Interviewer: What is the target?

Designer: A hydrogenase maturation protease from Alphaproteobacteria. The site is mainly helical, with adjoining strand and loop residues.

Interviewer: The target sequence is MLLIGYGNPGRGDDGLGPAFSETMAAKGLPSWEIDTDYQLVAEHAFDVSQHDLVVFADAEIGASVPYSFREIKPGAQEVLGSHSLVPETVLALCQTLYGAEPRAYVLGISGKDFGEVKEGLSAEAQANLAEAEGFFLDWAGKLSACTA

The starting antibody Fv is VH: EVKLHQSGAELVNPGASVKISCKAPGYPYVPFDIEWVKQRPGHGLEWIGEIDIDSGETNYNEKFKDKATFTADTSSNTAYMQLSSLTSDDSAVYYCAKSSIRYWGQGTTVTVSS VL: DIELTQSPSSMYASLGERVTITCKASQDINGYLNWFQQKPGKSPKTLIYHADYLMDGVPSRFSGSGSGQDYSLIISSLEFEDMGIYYCLQTDSYPWTFGGGTKLELK

Predicted starting complex, target first:
Amino acid sequence: MLLIGYGNPGRGDDGLGPAFSETMAAKGLPSWEIDTDYQLVAEHAFDVSQHDLVVFADAEIGASVPYSFREIKPGAQEVLGSHSLVPETVLALCQTLYGAEPRAYVLGISGKDFGEVKEGLSAEAQANLAEAEGFFLDWAGKLSACTA
Amino acid sequence: EVKLHQSGAELVNPGASVKISCKAPGYPYVPFDIEWVKQRPGHGLEWIGEIDIDSGETNYNEKFKDKATFTADTSSNTAYMQLSSLTSDDSAVYYCAKSSIRYWGQGTTVTVSS
Amino acid sequence: DIELTQSPSSMYASLGERVTITCKASQDINGYLNWFQQKPGKSPKTLIYHADYLMDGVPSRFSGSGSGQDYSLIISSLEFEDMGIYYCLQTDSYPWTFGGGTKLELK
């Protein structure tokens, strides 16, 4: 299984994805490969193709919930004038280039403070991160029990 | 600050059934399970099983498979546990819990009259 | 089924004392261990999850440690409000199972 946390740690709450993936790497989860990056790029499609299941974790601008977790499918979403890929596009490249169809999920962690020149997470983002970490640990544990 | 609210205490006759409700806070795109736990003096705590609120998928402890039935109402974020064919051994406090038993309800006391 | 053995089953301790409660699993549970406290007549309150994560709002004098089969709950400086029964719970393997509890009483 693959976890990719992505975002910019130097831009406040946009560091939520990297913070999440770094914490999970420190826990030493069996059967999980964990990557931390600034953004999704086409090269991620190869790494994704090598796994049966992938989770993309990033910051989400949303005020109502600590995090969201949803299954996604390959999408033909082209963002004109953008060099950042979305998880659905990485999956589409994975299928087109490597013929692989892993199960994929997005874990969106709520943040509010993306504009400050400030390292680290806001207090609200830290609370949301802790909730998302608890969820992921629970979900990953049940996933292993179910596949046994 | 997560609060689970359970239905009130029940006094029931042997052989009857009882249905306990558990209302939990829920949000769109935030998946969660509701777990059920039995507590009796002298028998400790026992995990009865769990239900995924959104899908209705259940997982029962084999010990309780013929005793408990879980259902859920996704629109109200309410889980239900029905206990059937009640005996004195079913007299206990029943808890619902959330997020792999990190948040607990207030408990529902079930007393089966002798 | 995974058996959890708590030690001690009961204890007396003084205010300000460092208290350690242990939970031993019959097999490796990969850090999937919760600690919770139950006060008389009250519902349980989870303190620690996944061995060493402190629940929000739980005082920093509580901590958890351990891996594999051996886990500990530590209260660095005991306070009056810490009286109650402490339980461990494993969530690694179905069915989930609880320890027998540790009753903590103040001298």

How should we read the results?

Designer: Every structure and binding outcome is computed, not measured. Numbering is sequential along each chain. Residues marked heavy or light are the antibody's; the rest are the target's.

Interviewer: Where does heavy arginine 102 to threonine rank against the starting design?

Designer: Far below it in predicted binding. In CDR-H3, heavy Arg102 rests against Gly134 and forms a salt bridge with Asp138. Threonine lacks that reach and charge, which may explain why no reliable pose emerges.

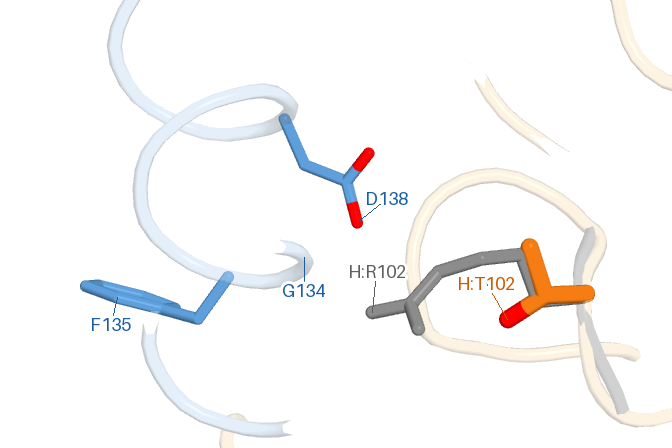
Heavy arginine 102 to threonine, overlaid on the earlier pose near Gly134 and Asp138, with the old side chain gray, the new orange and target residues blue. Dashes in these pictures mark polar contacts in a single prediction; some don't hold up in repeat predictions, and the text doesn't count them.

Interviewer: Do heavy tyrosine 27 to proline and light tyrosine 32 to histidine make a weaker or stronger partner?

Designer: Much weaker, the prediction says. Heavy Tyr27 touches Val65, while light Tyr32 hydrogen-bonds to the backbone of Leu137 and Gly141. The variant cannot be placed confidently, and either mutation could be responsible.

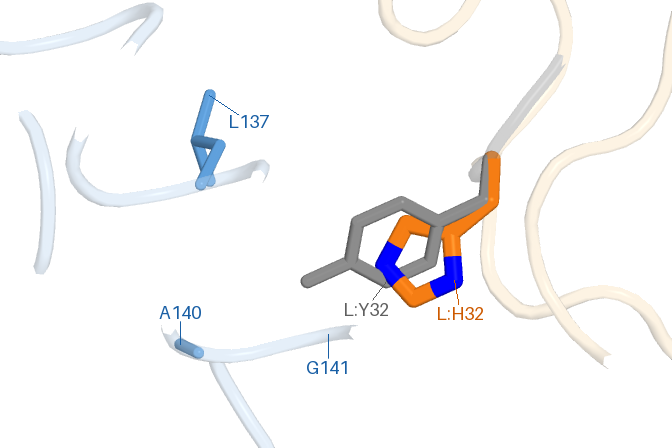
Light tyrosine 32 to histidine, overlaid on the earlier pose near Leu137 and Gly141.

Interviewer: What happens with heavy proline 31 to isoleucine?

Designer: Predicted binding deteriorates sharply, leaving no dependable pose. Heavy Pro31 nestles against Phe69 and Phe135. Isoleucine is hydrophobic too, so proline's compact shape or its hold on CDR-H1 probably matters.

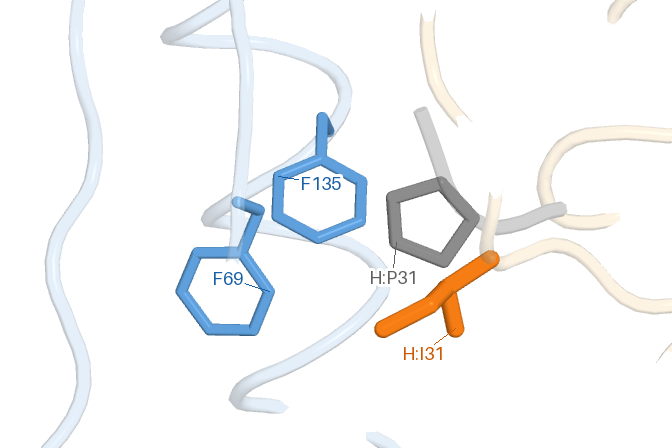
Heavy proline 31 to isoleucine, beside Phe69 and Phe135.

Interviewer: What do heavy tyrosine 103 to lysine and light tyrosine 94 to aspartate do to affinity?

Designer: They greatly reduce predicted affinity. Heavy Tyr103 hydrogen-bonds to Glu131, and light Tyr94 covers Ala145. Aspartate would seem a poor match for alanine's methyl group, but with two mutations and no trustworthy pose, the cause stays open.

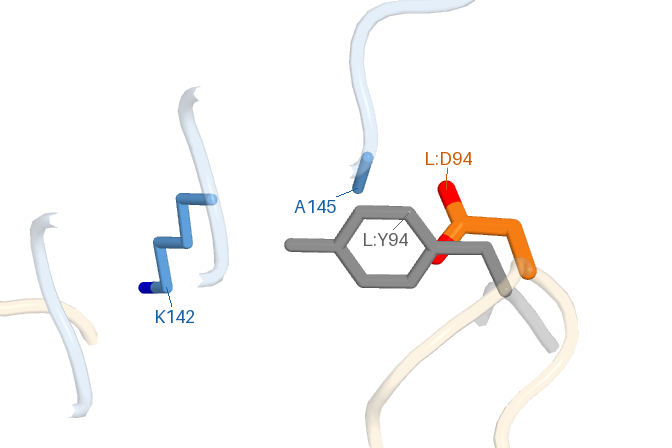
Light tyrosine 94 to aspartate, near Lys142 and Ala145.

Interviewer: Are heavy tyrosine 27 to leucine and light serine 93 to lysine beneficial?

Designer: Yes, in the model, and both carry forward. Heavy Leu27 trades Val65 for Pro66 and Tyr67, suitable neighbours for a nonpolar side chain. Light Lys93 grazes Ser144 and Ala145, where serine has no lasting contact. Heavy Asp33 also gains packing against Lys142. Neither mutation can take sole credit.

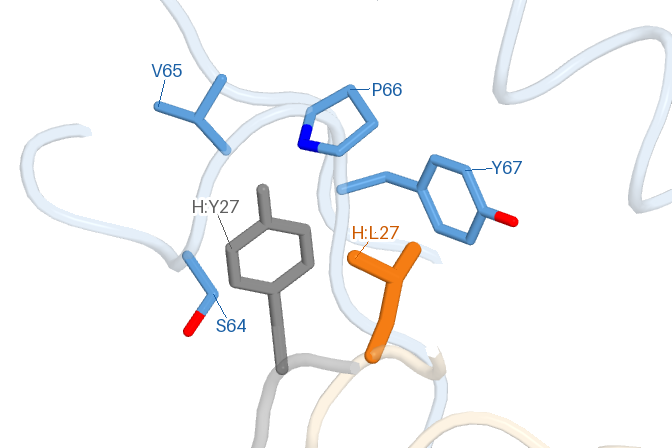
Heavy tyrosine 27 to leucine, beside Val65, Pro66 and Tyr67.

Interviewer: How does heavy aspartate 33 to arginine rank against the best design so far?

Designer: Far below, by prediction, with no convincing pose. Heavy Asp33 joins heavy Glu35 and heavy Glu50 in salt bridges to Lys142. Reversing its charge presumably turns attraction into repulsion.

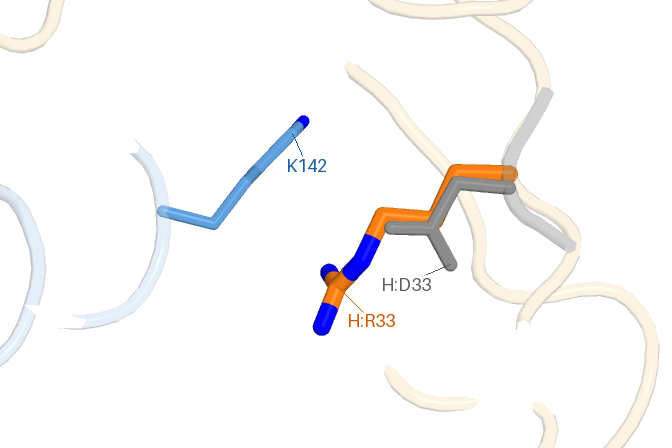
Heavy aspartate 33 to arginine, beside Lys142.

Interviewer: Weaker or stronger with light asparagine 30 to arginine and light aspartate 92 to phenylalanine?

Designer: Weaker, the model suggests. Light Arg30 meets Pro30 just as asparagine does, and light Phe92, like aspartate, only skims the helix around Ala145. The extra bulk adds little, while light Tyr32 loses its hydrogen bond to Leu137.

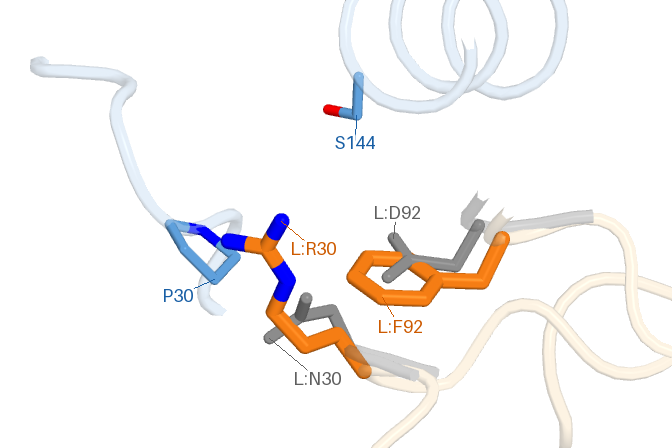
Light asparagine 30 to arginine and light aspartate 92 to phenylalanine, near Pro30 and Ser144.

Interviewer: What happens with heavy serine 99 to lysine and light tryptophan 96 to aspartate?

Designer: Binding is expected to deteriorate badly. Heavy Ser99 brushes Asp138, and light Trp96 lies against Lys142. Both new charges look complementary, yet no credible pose results. Crowding or loss of the tryptophan ring could explain it.

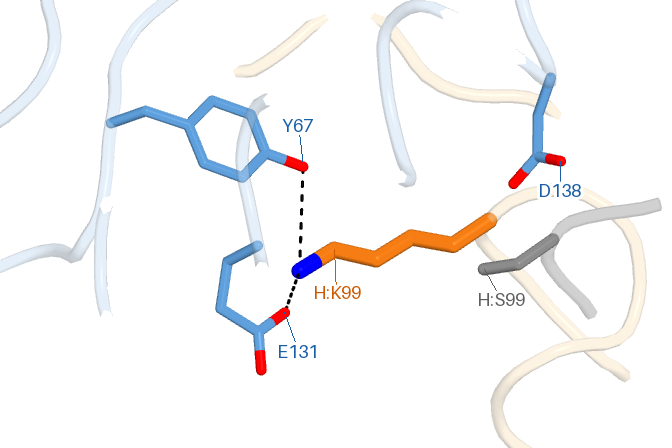
Heavy serine 99 to lysine, near Tyr67, Glu131 and Asp138.

Interviewer: How do light tyrosine 49 to threonine and light tyrosine 53 to threonine affect affinity?

Designer: They lower it, as modelled. Light framework position 49 loses contact with Gly134. Light 53, in CDR-L2, exchanges packing against Lys27, Glu133 and Leu137 for a hydrogen bond to Lys27. Heavy Asp33 also loses its packing on Lys142. Two short side chains probably cover too little surface.

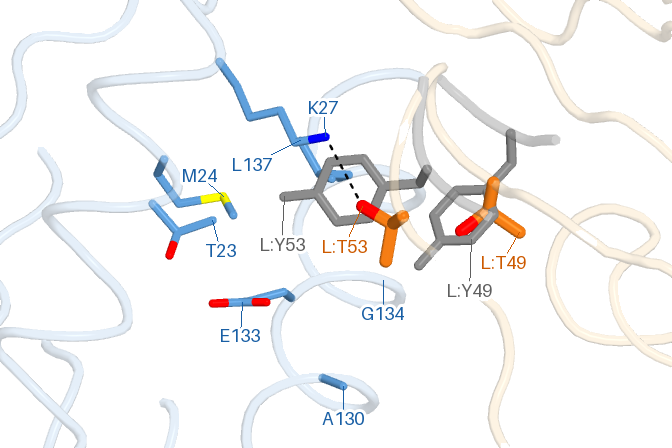
Light tyrosines 49 and 53 to threonine, near Lys27, Glu133, Gly134 and Leu137.

Interviewer: Is light tyrosine 53 to phenylalanine beneficial?

Designer: Yes, it is predicted to help, and it is kept. The ring retains Lys27, Glu133 and Leu137 and adds Thr23. Shedding the hydroxyl may let it settle more snugly.

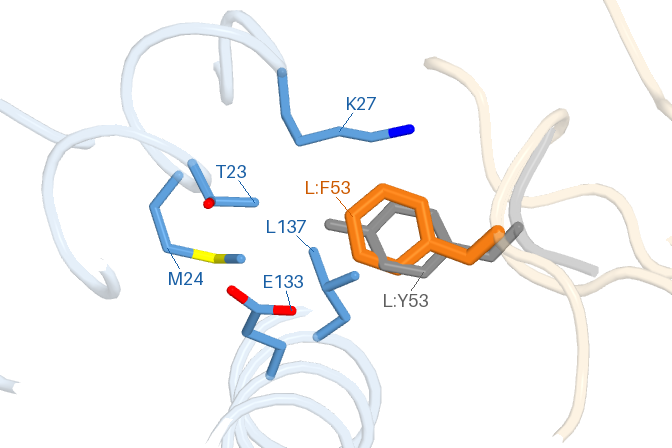
Light tyrosine 53 to phenylalanine, near Thr23, Lys27, Glu133 and Leu137.

Interviewer: Where does light aspartate 92 to valine rank?

Designer: Below the best design so far in predicted binding. Aspartate grazes Ala145; valine grazes both that and Gly141. Such faint contacts don't explain the decline.

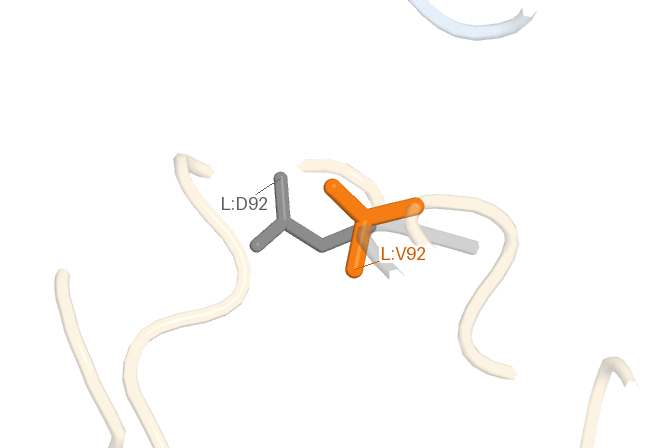
Light aspartate 92 to valine, with no target residue close enough to draw.

Interviewer: Do light tyrosine 32 to isoleucine and light tyrosine 94 to lysine weaken or strengthen binding?

Designer: They weaken predicted binding greatly, and the pose becomes uncertain. The tyrosines lie against Gly141 and Ala145. Flat rings may suit these small helix residues better than branched or charged side chains do.

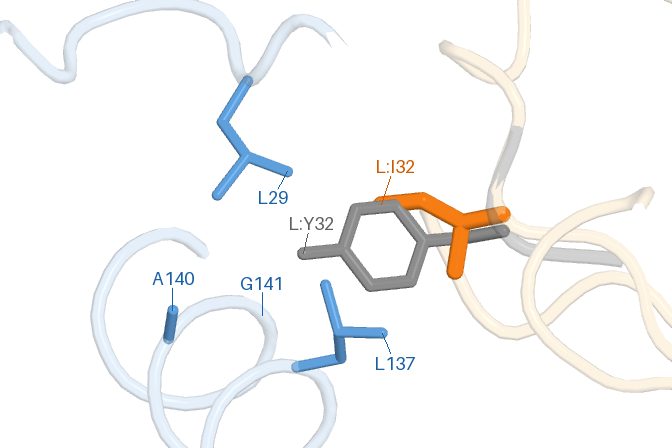
Light tyrosine 32 to isoleucine, near Leu29, Leu137 and Gly141.

Interviewer: What happens with heavy tyrosine 103 to asparagine and light phenylalanine 53 to proline?

Designer: Predicted binding stays about level, so neither is adopted. Heavy 103 loses an already faint touch on Glu131, light Pro53 keeps only a glancing contact with Lys27, and heavy Asp33 loses packing on Lys142. The contacts don't explain this tolerance, but neither ring appears indispensable.

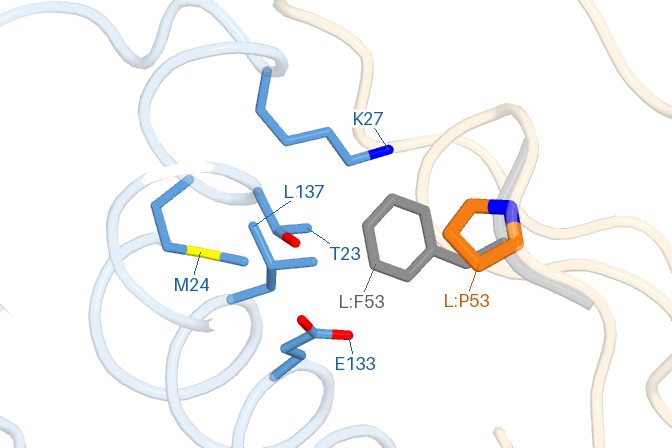
Light phenylalanine 53 to proline, near Thr23, Lys27, Glu133 and Leu137.

Interviewer: What do heavy serine 100 to asparagine and light tyrosine 94 to histidine do to affinity?

Designer: They reduce computed affinity. Both positions keep their packing, on Asp138 and Ala145 respectively, and each adds a hydrogen bond to that residue's backbone, while light Phe53 slips off Glu133. The new bonds may not repay the cost of displacing water.

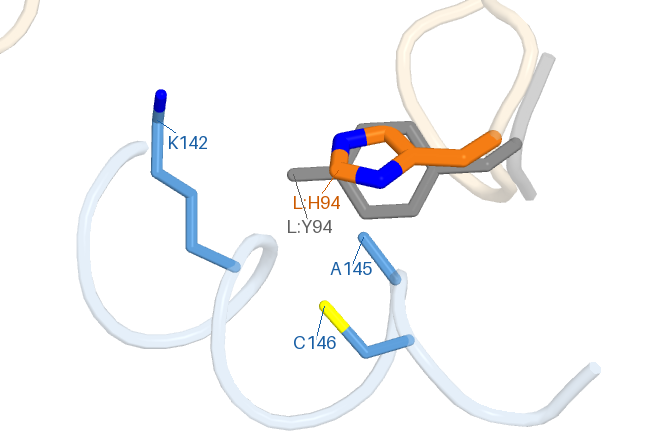
Light tyrosine 94 to histidine, near Lys142, Ala145 and Cys146.

Interviewer: Are heavy tyrosine 29 to glycine and light tyrosine 32 to phenylalanine beneficial?

Designer: Yes, by prediction, and both are kept. Heavy 29 only brushes Phe69 either way. Light Phe32 gives up the hydrogen bonds to Leu137 and Gly141 but stays against Gly141 and gains Leu29, while light Phe53 loses Glu133. Nonpolar packing may compensate, though glycine's flexibility could also contribute.

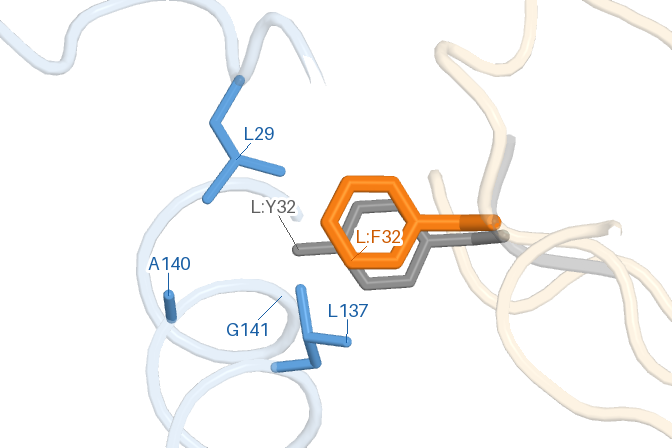
Light tyrosine 32 to phenylalanine, near Leu29, Leu137 and Gly141.

Interviewer: Which design is best overall?

Designer: That last one, carrying heavy Leu27 and Gly29 with light Phe32, Phe53 and Lys93. Its predicted binding is far better than the start's, with moderate confidence in the interface.

Its sequence is VH: EVKLHQSGAELVNPGASVKISCKAPGLPGVPFDIEWVKQRPGHGLEWIGEIDIDSGETNYNEKFKDKATFTADTSSNTAYMQLSSLTSDDSAVYYCAKSSIRYWGQGTTVTVSS VL: DIELTQSPSSMYASLGERVTITCKASQDINGFLNWFQQKPGKSPKTLIYHADFLMDGVPSRFSGSGSGQDYSLIISSLEFEDMGIYYCLQTDKYPWTFGGGTKLELK

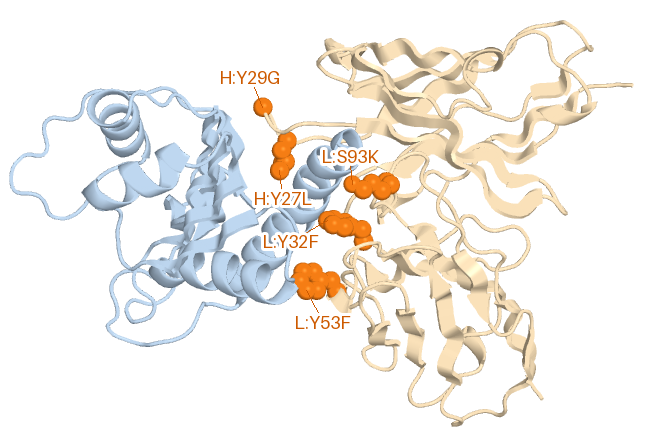
The final complex, target pale blue and antibody pale orange, with mutated side chains as orange spheres.

Interviewer: What does this target want from a binder?

Designer: The predictions favor acidic side chains at heavy 33, 35 and 50 around Lys142, with light Trp96 alongside. They favor compact heavy Pro31 against Phe69, Phe135 and Trp139, and nonpolar heavy Leu27 against Pro66 and Tyr67. Heavy Arg102 is worth keeping beside Gly134, although the final model lacks its salt bridge.

On the light chain, the favored design lays aromatic rings at 32, 49 and 94 over Gly141, Gly134 and Ala145. Light His50 and Asp52 hold Lys27, with phenylalanine preferred to tyrosine at light 53.

The predictions argue against positive charge at heavy 33, threonine at heavy 102, isoleucine at heavy 31 and hydrophobic replacements at light 92. Swapping interface rings for charged residues also fares poorly, though only paired mutations test that.